# A nanobody interface on the sulfurtransferase TusA

The nanobody covers two helices of the sulfurtransferase TusA and the cysteine-bearing loop beside them. This surface is largely nonpolar, with an aspartate on one side and a lysine on the other. All structures and outcomes here are model predictions, untested by experiment.

Target: MSMQVAKTLDLKGLSCPLPIVKTAQAIKELASGQLIEALATDPGSVADFNAWCRSTGNELVEQTEQDGVFRFVIRKK

Starting nanobody: EVQLAESGGGLVEPGGSLRLSCAASGRVDSAFSIGWGRQAPGKQRELVATILFYGRLYYVDSVKGRFTISRDNAKNTVYLQMNSLKPEDTAVYYCNAFTFDPDDDLYDSWGQGTQVTVSS

Structure prediction before any mutation:
């Protein structure tokens, strides 16, 4: 199933909390219901994105990992 | 806005210890994270240790097991205990916070920095 994302963020190599910080900045540009994709390599991003989505109401639609890269697809509330 | 003031830097021999303090004031309860970054000569600033709003701690790999971040909520003070210091830890250390204001604007705050020098 393909998902159409409005924006993809390359956050590989960035340390906590920067993957969340940059995603929070970018998602402000999106309309409600649109998707943002974040690619990160910090393993702590898994917990951080889950906590951030829970606290803001944004929906974590997909979370995968391949070759040390964590992929998050988030729907803006 | 959050204001940050560091103290505790200095000159130390390899294997030694230092404890950095960061006094935070202002809208501290809006902080998404608070912690420490450092910048060595000729290098980019890097985040070293962070406490996130939900309690998770982050350390960069090069300091795991040697540095401990902690917070005294009553004093709004964050500490970085640095043990087993190495010459490669030489840097200016900055207290840092990322905050969301009520209008969902995100911004970062950095202190003025405190020098840590590890040399023989």
């Amino acid at each position: 199933m393909s998902m159409q994302v409005a924006k993809t963020l390359d956050l590989k190599g960035l340390s906590c909390p920067l993957p969340i910080v940059k995603t929070a900045q970018a998602i402000k540009e999106l309309a409600s219901g649109q998707l943002i994709e974040a690619l990160a390599t910090d393993p702590g991003s898994v917990a951080d994105f889950n906590a951030w989505c829970r606290s803001t109401g944004n929906e974590l639609v997909e979370q995968t990992e391949q070759d040390g890269v964590f992929r998050f697809v988030i729907r803006k509330k | 806005e959050v204001q940050l003031a560091e103290s505790g830097g200095g000159l130390v021999e390899p294997g030694g210890s230092l404890r950095l303090s960061c006094a935070a004031s202002g809208r501290v309860d809006s902080a998404f994270s608070i912690g420490w970054g450092r910048q060595a000569p000729g290098k980019q600033r890097e985040l070293v240790a962070t406490i996130l709003f939900y309690g998770r701690l982050y350390y960069v790999d090069s300091v795991k097991g040697r540095f401990t971040i902690s917070r005294d909520n009553a004093k709004n003070t964050v500490y970085l205990q640095m043990n087993s210091l190495k010459p490669e830890d030489t840097a200016v250390y900055y207290c840092n916070a990322f905050t969301f204001d009520p209008d969902d604007d995100l911004y970062d705050s950095w202190g003025q920095g405190t020098q840590v020098t590890v040399s023989s």

Numbering runs sequentially along each chain, without an antibody scheme. Every step mutates the running best and is compared with it. Mutations are always in the binder, and the residues they contact belong to the target.

## CDR3 and the central patch

Step 1 is L106→V, at a CDR3 leucine resting on target Q25. The result is expected to be a stronger binder and becomes the running best. Valine reaches A24 as well as Q25, so its compact, branched shape may sit better against this helix.

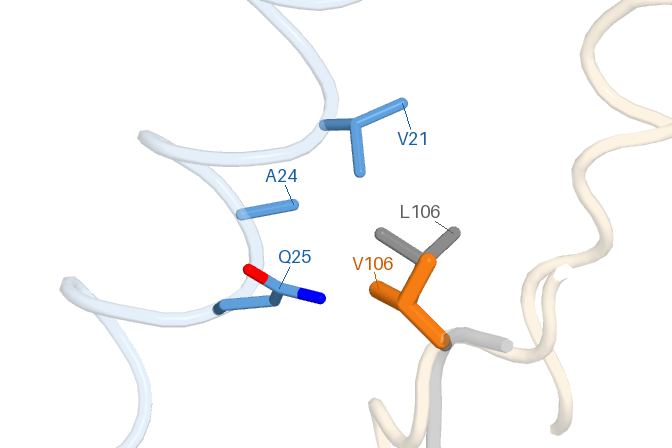
L106→V beside target V21, A24 and Q25, with the old side chain gray, the new one orange and the target's residues blue. In every panel, a dashed line is a polar contact in that particular model; some don't hold up in repeat predictions, and the text doesn't count them.

Step 2, D103→E, lengthens a CDR3 acid with no steady target contact. By the model, binding is about as likely as before, and the running best stands. Glutamate keeps the charge and finds no partner either.

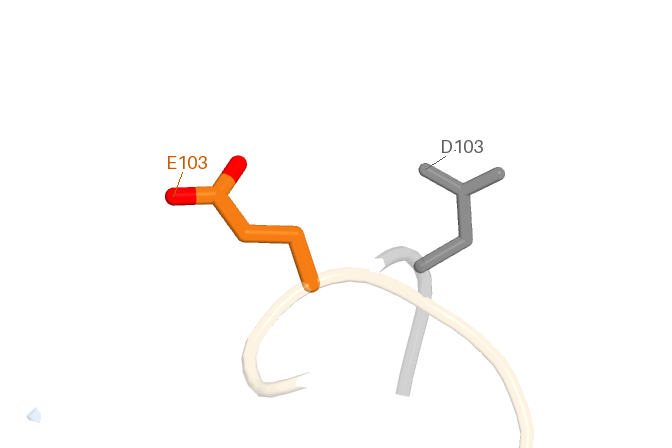
D103→E, with no target residue close enough to draw.

Step 3 combines F32→V + S33→M + L52→K. In CDR1, F32 lies on target P17 and I20, and S33 on P17; in CDR2, L52 meets C16 and D48. This variant is far less likely to bind, by the model, and is dropped. No reliable pose emerges. Shrinking a ring while crowding its surroundings with longer side chains may spoil the fit around P17.

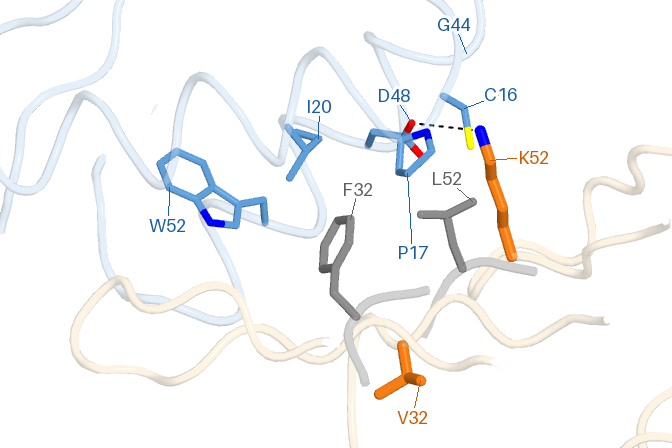
L52→K and F32→V near target C16, P17, I20 and D48.

## CDR2 and the rim around target K28

Step 4 makes F32→Y + Y54→H + D103→R. F32 covers target P17 and I20, while D103 has no steady partner. Y54 lies across A47, D48 and A51, hydrogen-bonding to D48 and the helix backbone. A weaker binder is expected, so nothing is kept. Y32 preserves its contacts and R103 makes none. H54 still bonds to D48 but loses A47 and the backbone bonds, suggesting that the smaller, more polar ring covers this helix less well.

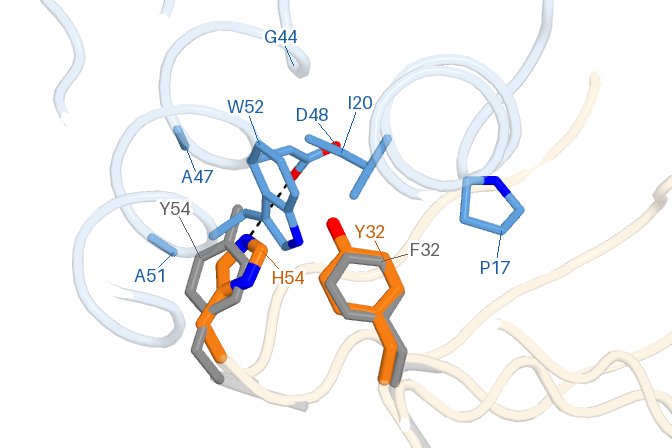
Y54→H and F32→Y with target P17, I20, A47, D48 and A51.

Step 5 is F53→Y + Y58→F + D104→E. F53 rests on target A51 and S55, Y58 touches C16 and hydrogen-bonds to S15, and D104 grazes K28. Predicted binding is essentially unchanged, as is the running best. Y53 hydrogen-bonds to S55 and the A51 backbone, F58 loses the S15 bond but reaches D42, and E104 only brushes the target. Gains and losses may cancel.

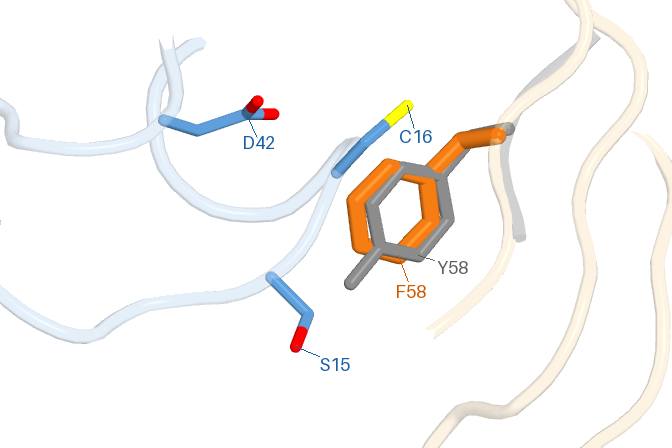
Y58→F beside target S15, C16 and D42.

In step 6, Y58→H + D104→Y + D105→N replaces the tyrosine on target S15 and C16, the acid grazing K28 and the acid salt-bridged to K28. The model finds this design more likely to bind, and it becomes the running best. Y104 spreads over I27, K28, N58 and K76 and hydrogen-bonds to N58. N105 hydrogen-bonds to K28, and H58 keeps only C16. The new ring plausibly drives the gain, since lysine's long carbon chain offers nonpolar surface, but its effect is not isolated.

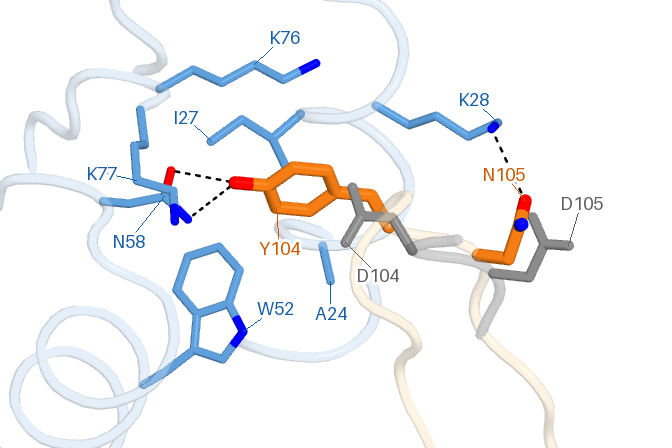
D104→Y and D105→N with target I27, K28, N58 and K76.

## The patch around target P17 and its flanks

Step 7, S33→F + F98→W + N105→Y, enlarges the serine on target P17, the CDR3 ring on P17 and V21, and the asparagine bonded to K28. It is expected to be a much weaker binder and is discarded. F33 reaches P17 and V21, but binder W98, F32 and T50 all lose P17. Y105 lies against K28 without the hydrogen bond. The added bulk probably displaces side chains that already fit.

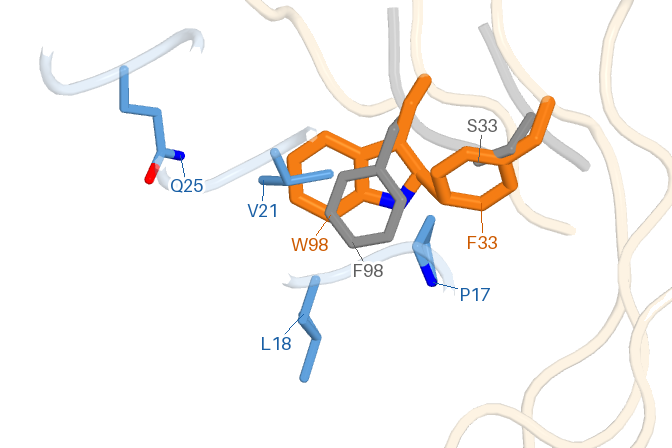
S33→F and F98→W near target P17, L18 and V21.

Step 8 brings F32→R + L52→G + F98→Y. F32 contacts target P17, I20 and W52; L52 contacts C16 and D48; F98 contacts P17 and V21. Binding becomes far less likely, by the model, and the running best stays. Y98 holds its contacts, whereas R32 has no steady partner and G52 scarcely reaches C16. Stripping nonpolar cover from the centre is the likelier cause.

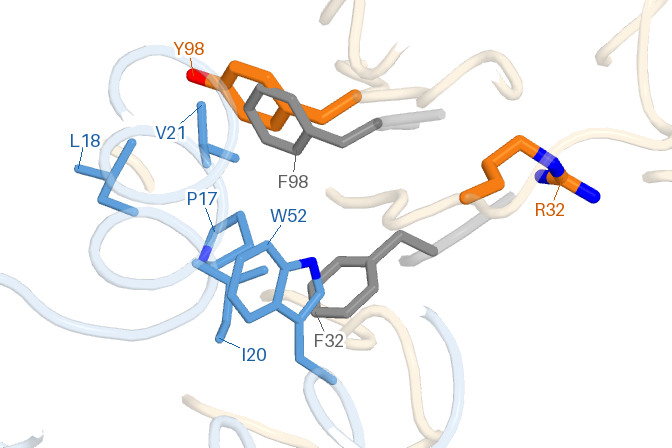
F32→R and F98→Y with target P17, I20, V21 and W52.

Step 9 tries R56→H + H58→R + V106→F. R56 touches target G44 and forms a salt bridge with D48, H58 sits on C16, and V106 on A24 and Q25. The prediction is for a much weaker binder, which is set aside. Without a dependable pose, the cause is uncertain. Mostly neutral histidine is a poor salt-bridge partner, and the larger residues may not fit.

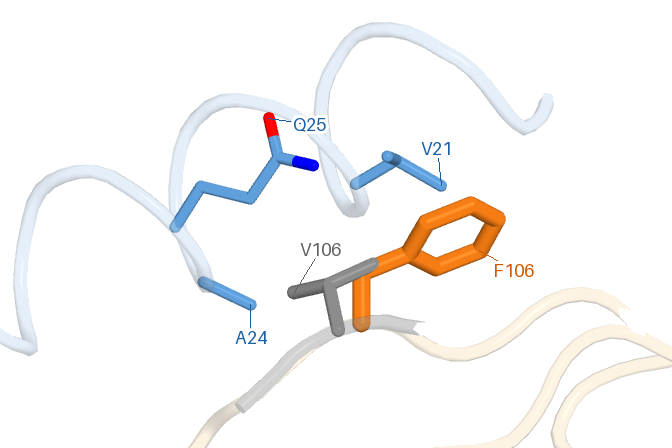
V106→F beside target V21, A24 and Q25.

## The rings along the two helices

Step 10 is Y54→F + F98→Y + F100→I. Y54 covers target A47, D48 and A51 and makes hydrogen bonds there. F98 lies on P17 and V21, and F100 on I20, V21, A24 and W52. A stronger binder is expected, and all three mutations carry forward. F54 keeps the same cover without hydrogen bonds, so the ring seems to matter more than the hydroxyl. Y98 retains its contacts. I100 touches only A24, perhaps making room for binder Y104, which now reaches W52.

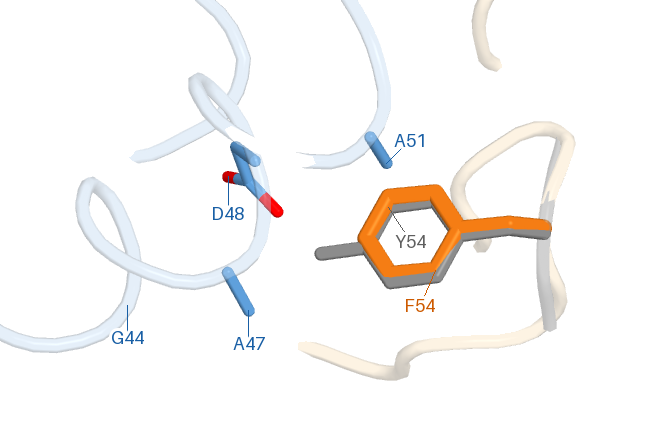
Y54→F against target A47, D48 and A51.

Step 11 introduces F53→L + Y104→V + N105→Y. F53 rests on target A51 and S55, and N105 now just skims K28. Y104 spans A24, I27, K28, W52 and K76 and bonds to N58. By the model, the variant is much less likely to bind, and it is not kept. L53 has no steady contact, V104 makes only a backbone hydrogen bond to K28, and Y105 skims that lysine. Smaller aliphatic groups apparently cannot span what the rings covered.

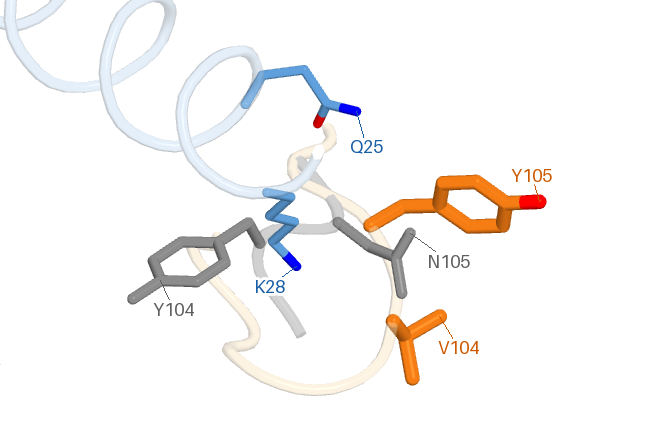
Y104→V and N105→Y near target Q25 and K28, with the old binder laid onto the new pose.

## The edges of CDR1 and CDR3

Step 12, V28→T + A31→I + D103→E, changes two CDR1 residues without steady contacts and an acid that now grazes target K28. The design is more likely to bind, by the model, and takes over as the running best. The mutated residues gain no contacts, though binder F53 now reaches target W52. An indirect effect on loop shape is possible.

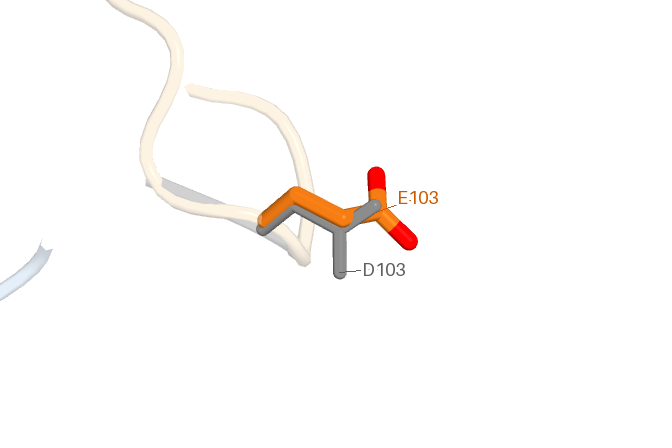
D103→E, with no target residue near enough to show.

Step 13 makes S30→D + Y107→E + D108→E, all at positions with no steady hold on the target. This design is expected to be a stronger binder and becomes the running best. The new acids also lack steady partners, so the contacts do not explain the gain.

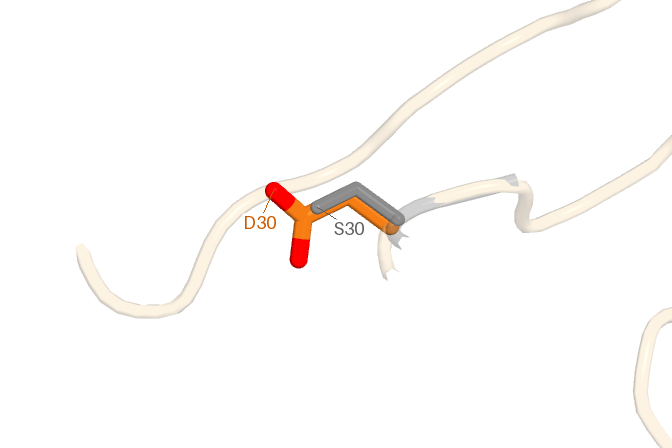
S30→D, with no target residue within drawing range.

## The core contacts of CDR2 and CDR3

Step 14 is Y98→E, at the ring lying on target P17, L18 and V21. The model makes binding less likely, and tyrosine stays. Glutamate keeps only V21. This lone mutation suggests that the nonpolar patch favors a ring over a charge that is costly to bury.

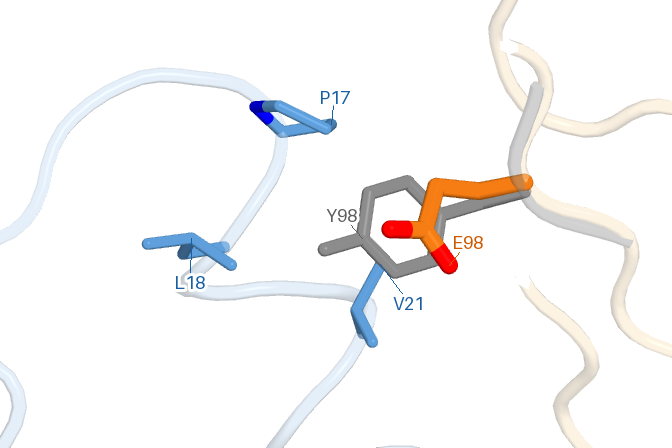
Y98→E beside target P17, L18 and V21.

Step 15 combines L52→Y + F53→N + Y104→M. L52 meets target C16 and D48, F53 covers A51, W52 and S55, and Y104 fills the site around K28. A far weaker binder is expected, and the running best holds. The pose shifts: Y52 moves onto P17 and I20 and bonds to D48, N53 has no steady contact, and M104 lies on K28 and E29. Losing both rings probably unseats the binder, and the bulk of Y52 may contribute.

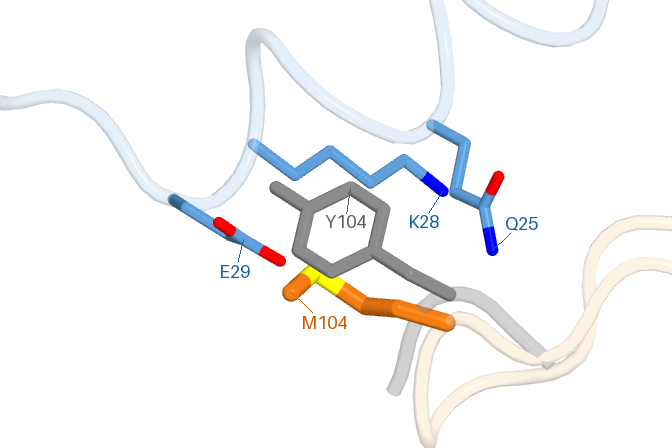
Y104→M near target Q25, K28 and E29, with the old binder laid onto the new pose.

Step 16, L52→V + F53→Q + F54→V, alters the CDR2 stretch covering target C16 and the helix from A47 to S55. The variant is less likely to bind, by the model, and is dropped. V52 only brushes C16 and D48, Q53 hydrogen-bonds to S55, and V54 keeps just A51. The new bond seems not to repay the lost nonpolar cover.

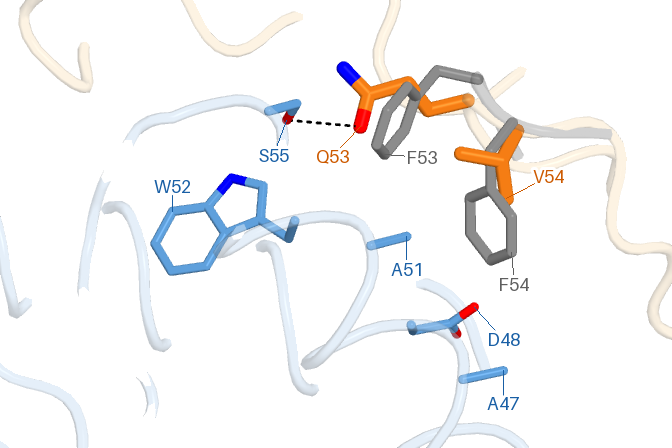
F53→Q and F54→V with target A47, D48, A51, W52 and S55.

Step 17 is S33→R + R56→K + Y98→R. S33 touches target P17, R56 meets G44 and pairs with D48, and Y98 covers P17, L18 and V21. It is expected to be a much weaker binder and is not kept. The binder adopts a different pose, in which K56 still pairs with D48 but neither new arginine makes steady contact. Long, charged side chains probably suit the P17 patch poorly.

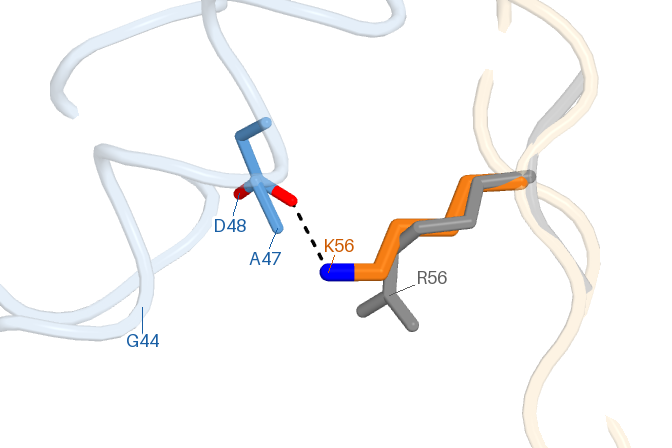
R56→K near target G44, A47 and D48, with the old binder laid onto the new pose.

## What the target wants

The best design overall comes from step 13 and carries the mutations of steps 1, 6, 10, 12 and 13. It is expected to be a far stronger binder than the start, with a confidently modelled interface.

Final nanobody: EVQLAESGGGLVEPGGSLRLSCAASGRTDDIFSIGWGRQAPGKQRELVATILFFGRLHYVDSVKGRFTISRDNAKNTVYLQMNSLKPEDTAVYYCNAYTIDPEYNVEESWGQGTQVTVSS

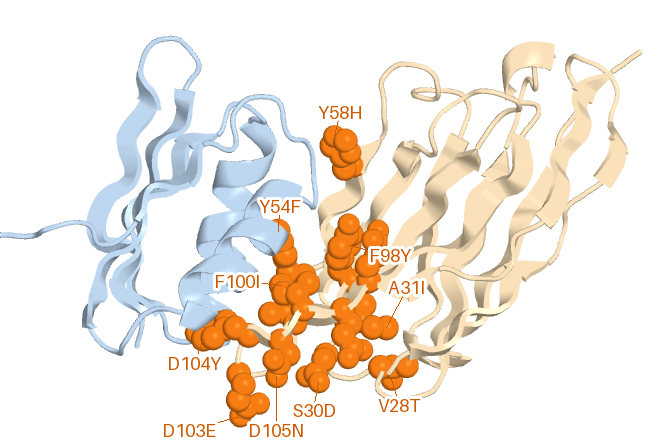
The whole final complex, with the target pale blue, the binder pale orange and side chains that differ from the start as orange spheres.

The predictions favor aromatic cover of the target's nonpolar surface. Binder F32 and Y98 lie around target P17, F53 and F54 follow the helix from A47 to S55, and Y104 occupies the site between W52, K28 and K76. Between these rings, the favored binder side chains are modest in size: serine at 33, leucine at 52, isoleucine at 100 and valine at 106.

Polar contacts sit at the edges, where binder R56 pairs with target D48 and N105 bonds to K28. The original salt bridge to K28 and the hydroxyl at binder position 54 appear dispensable.

The predictions argue against charges or extra bulk around target P17, and against replacing the rings at binder positions 32, 53, 54, 98 and 104 with smaller or charged groups. Only L106→V, D103→E and Y98→E are tried alone, so the other preferences are inferred from grouped mutations.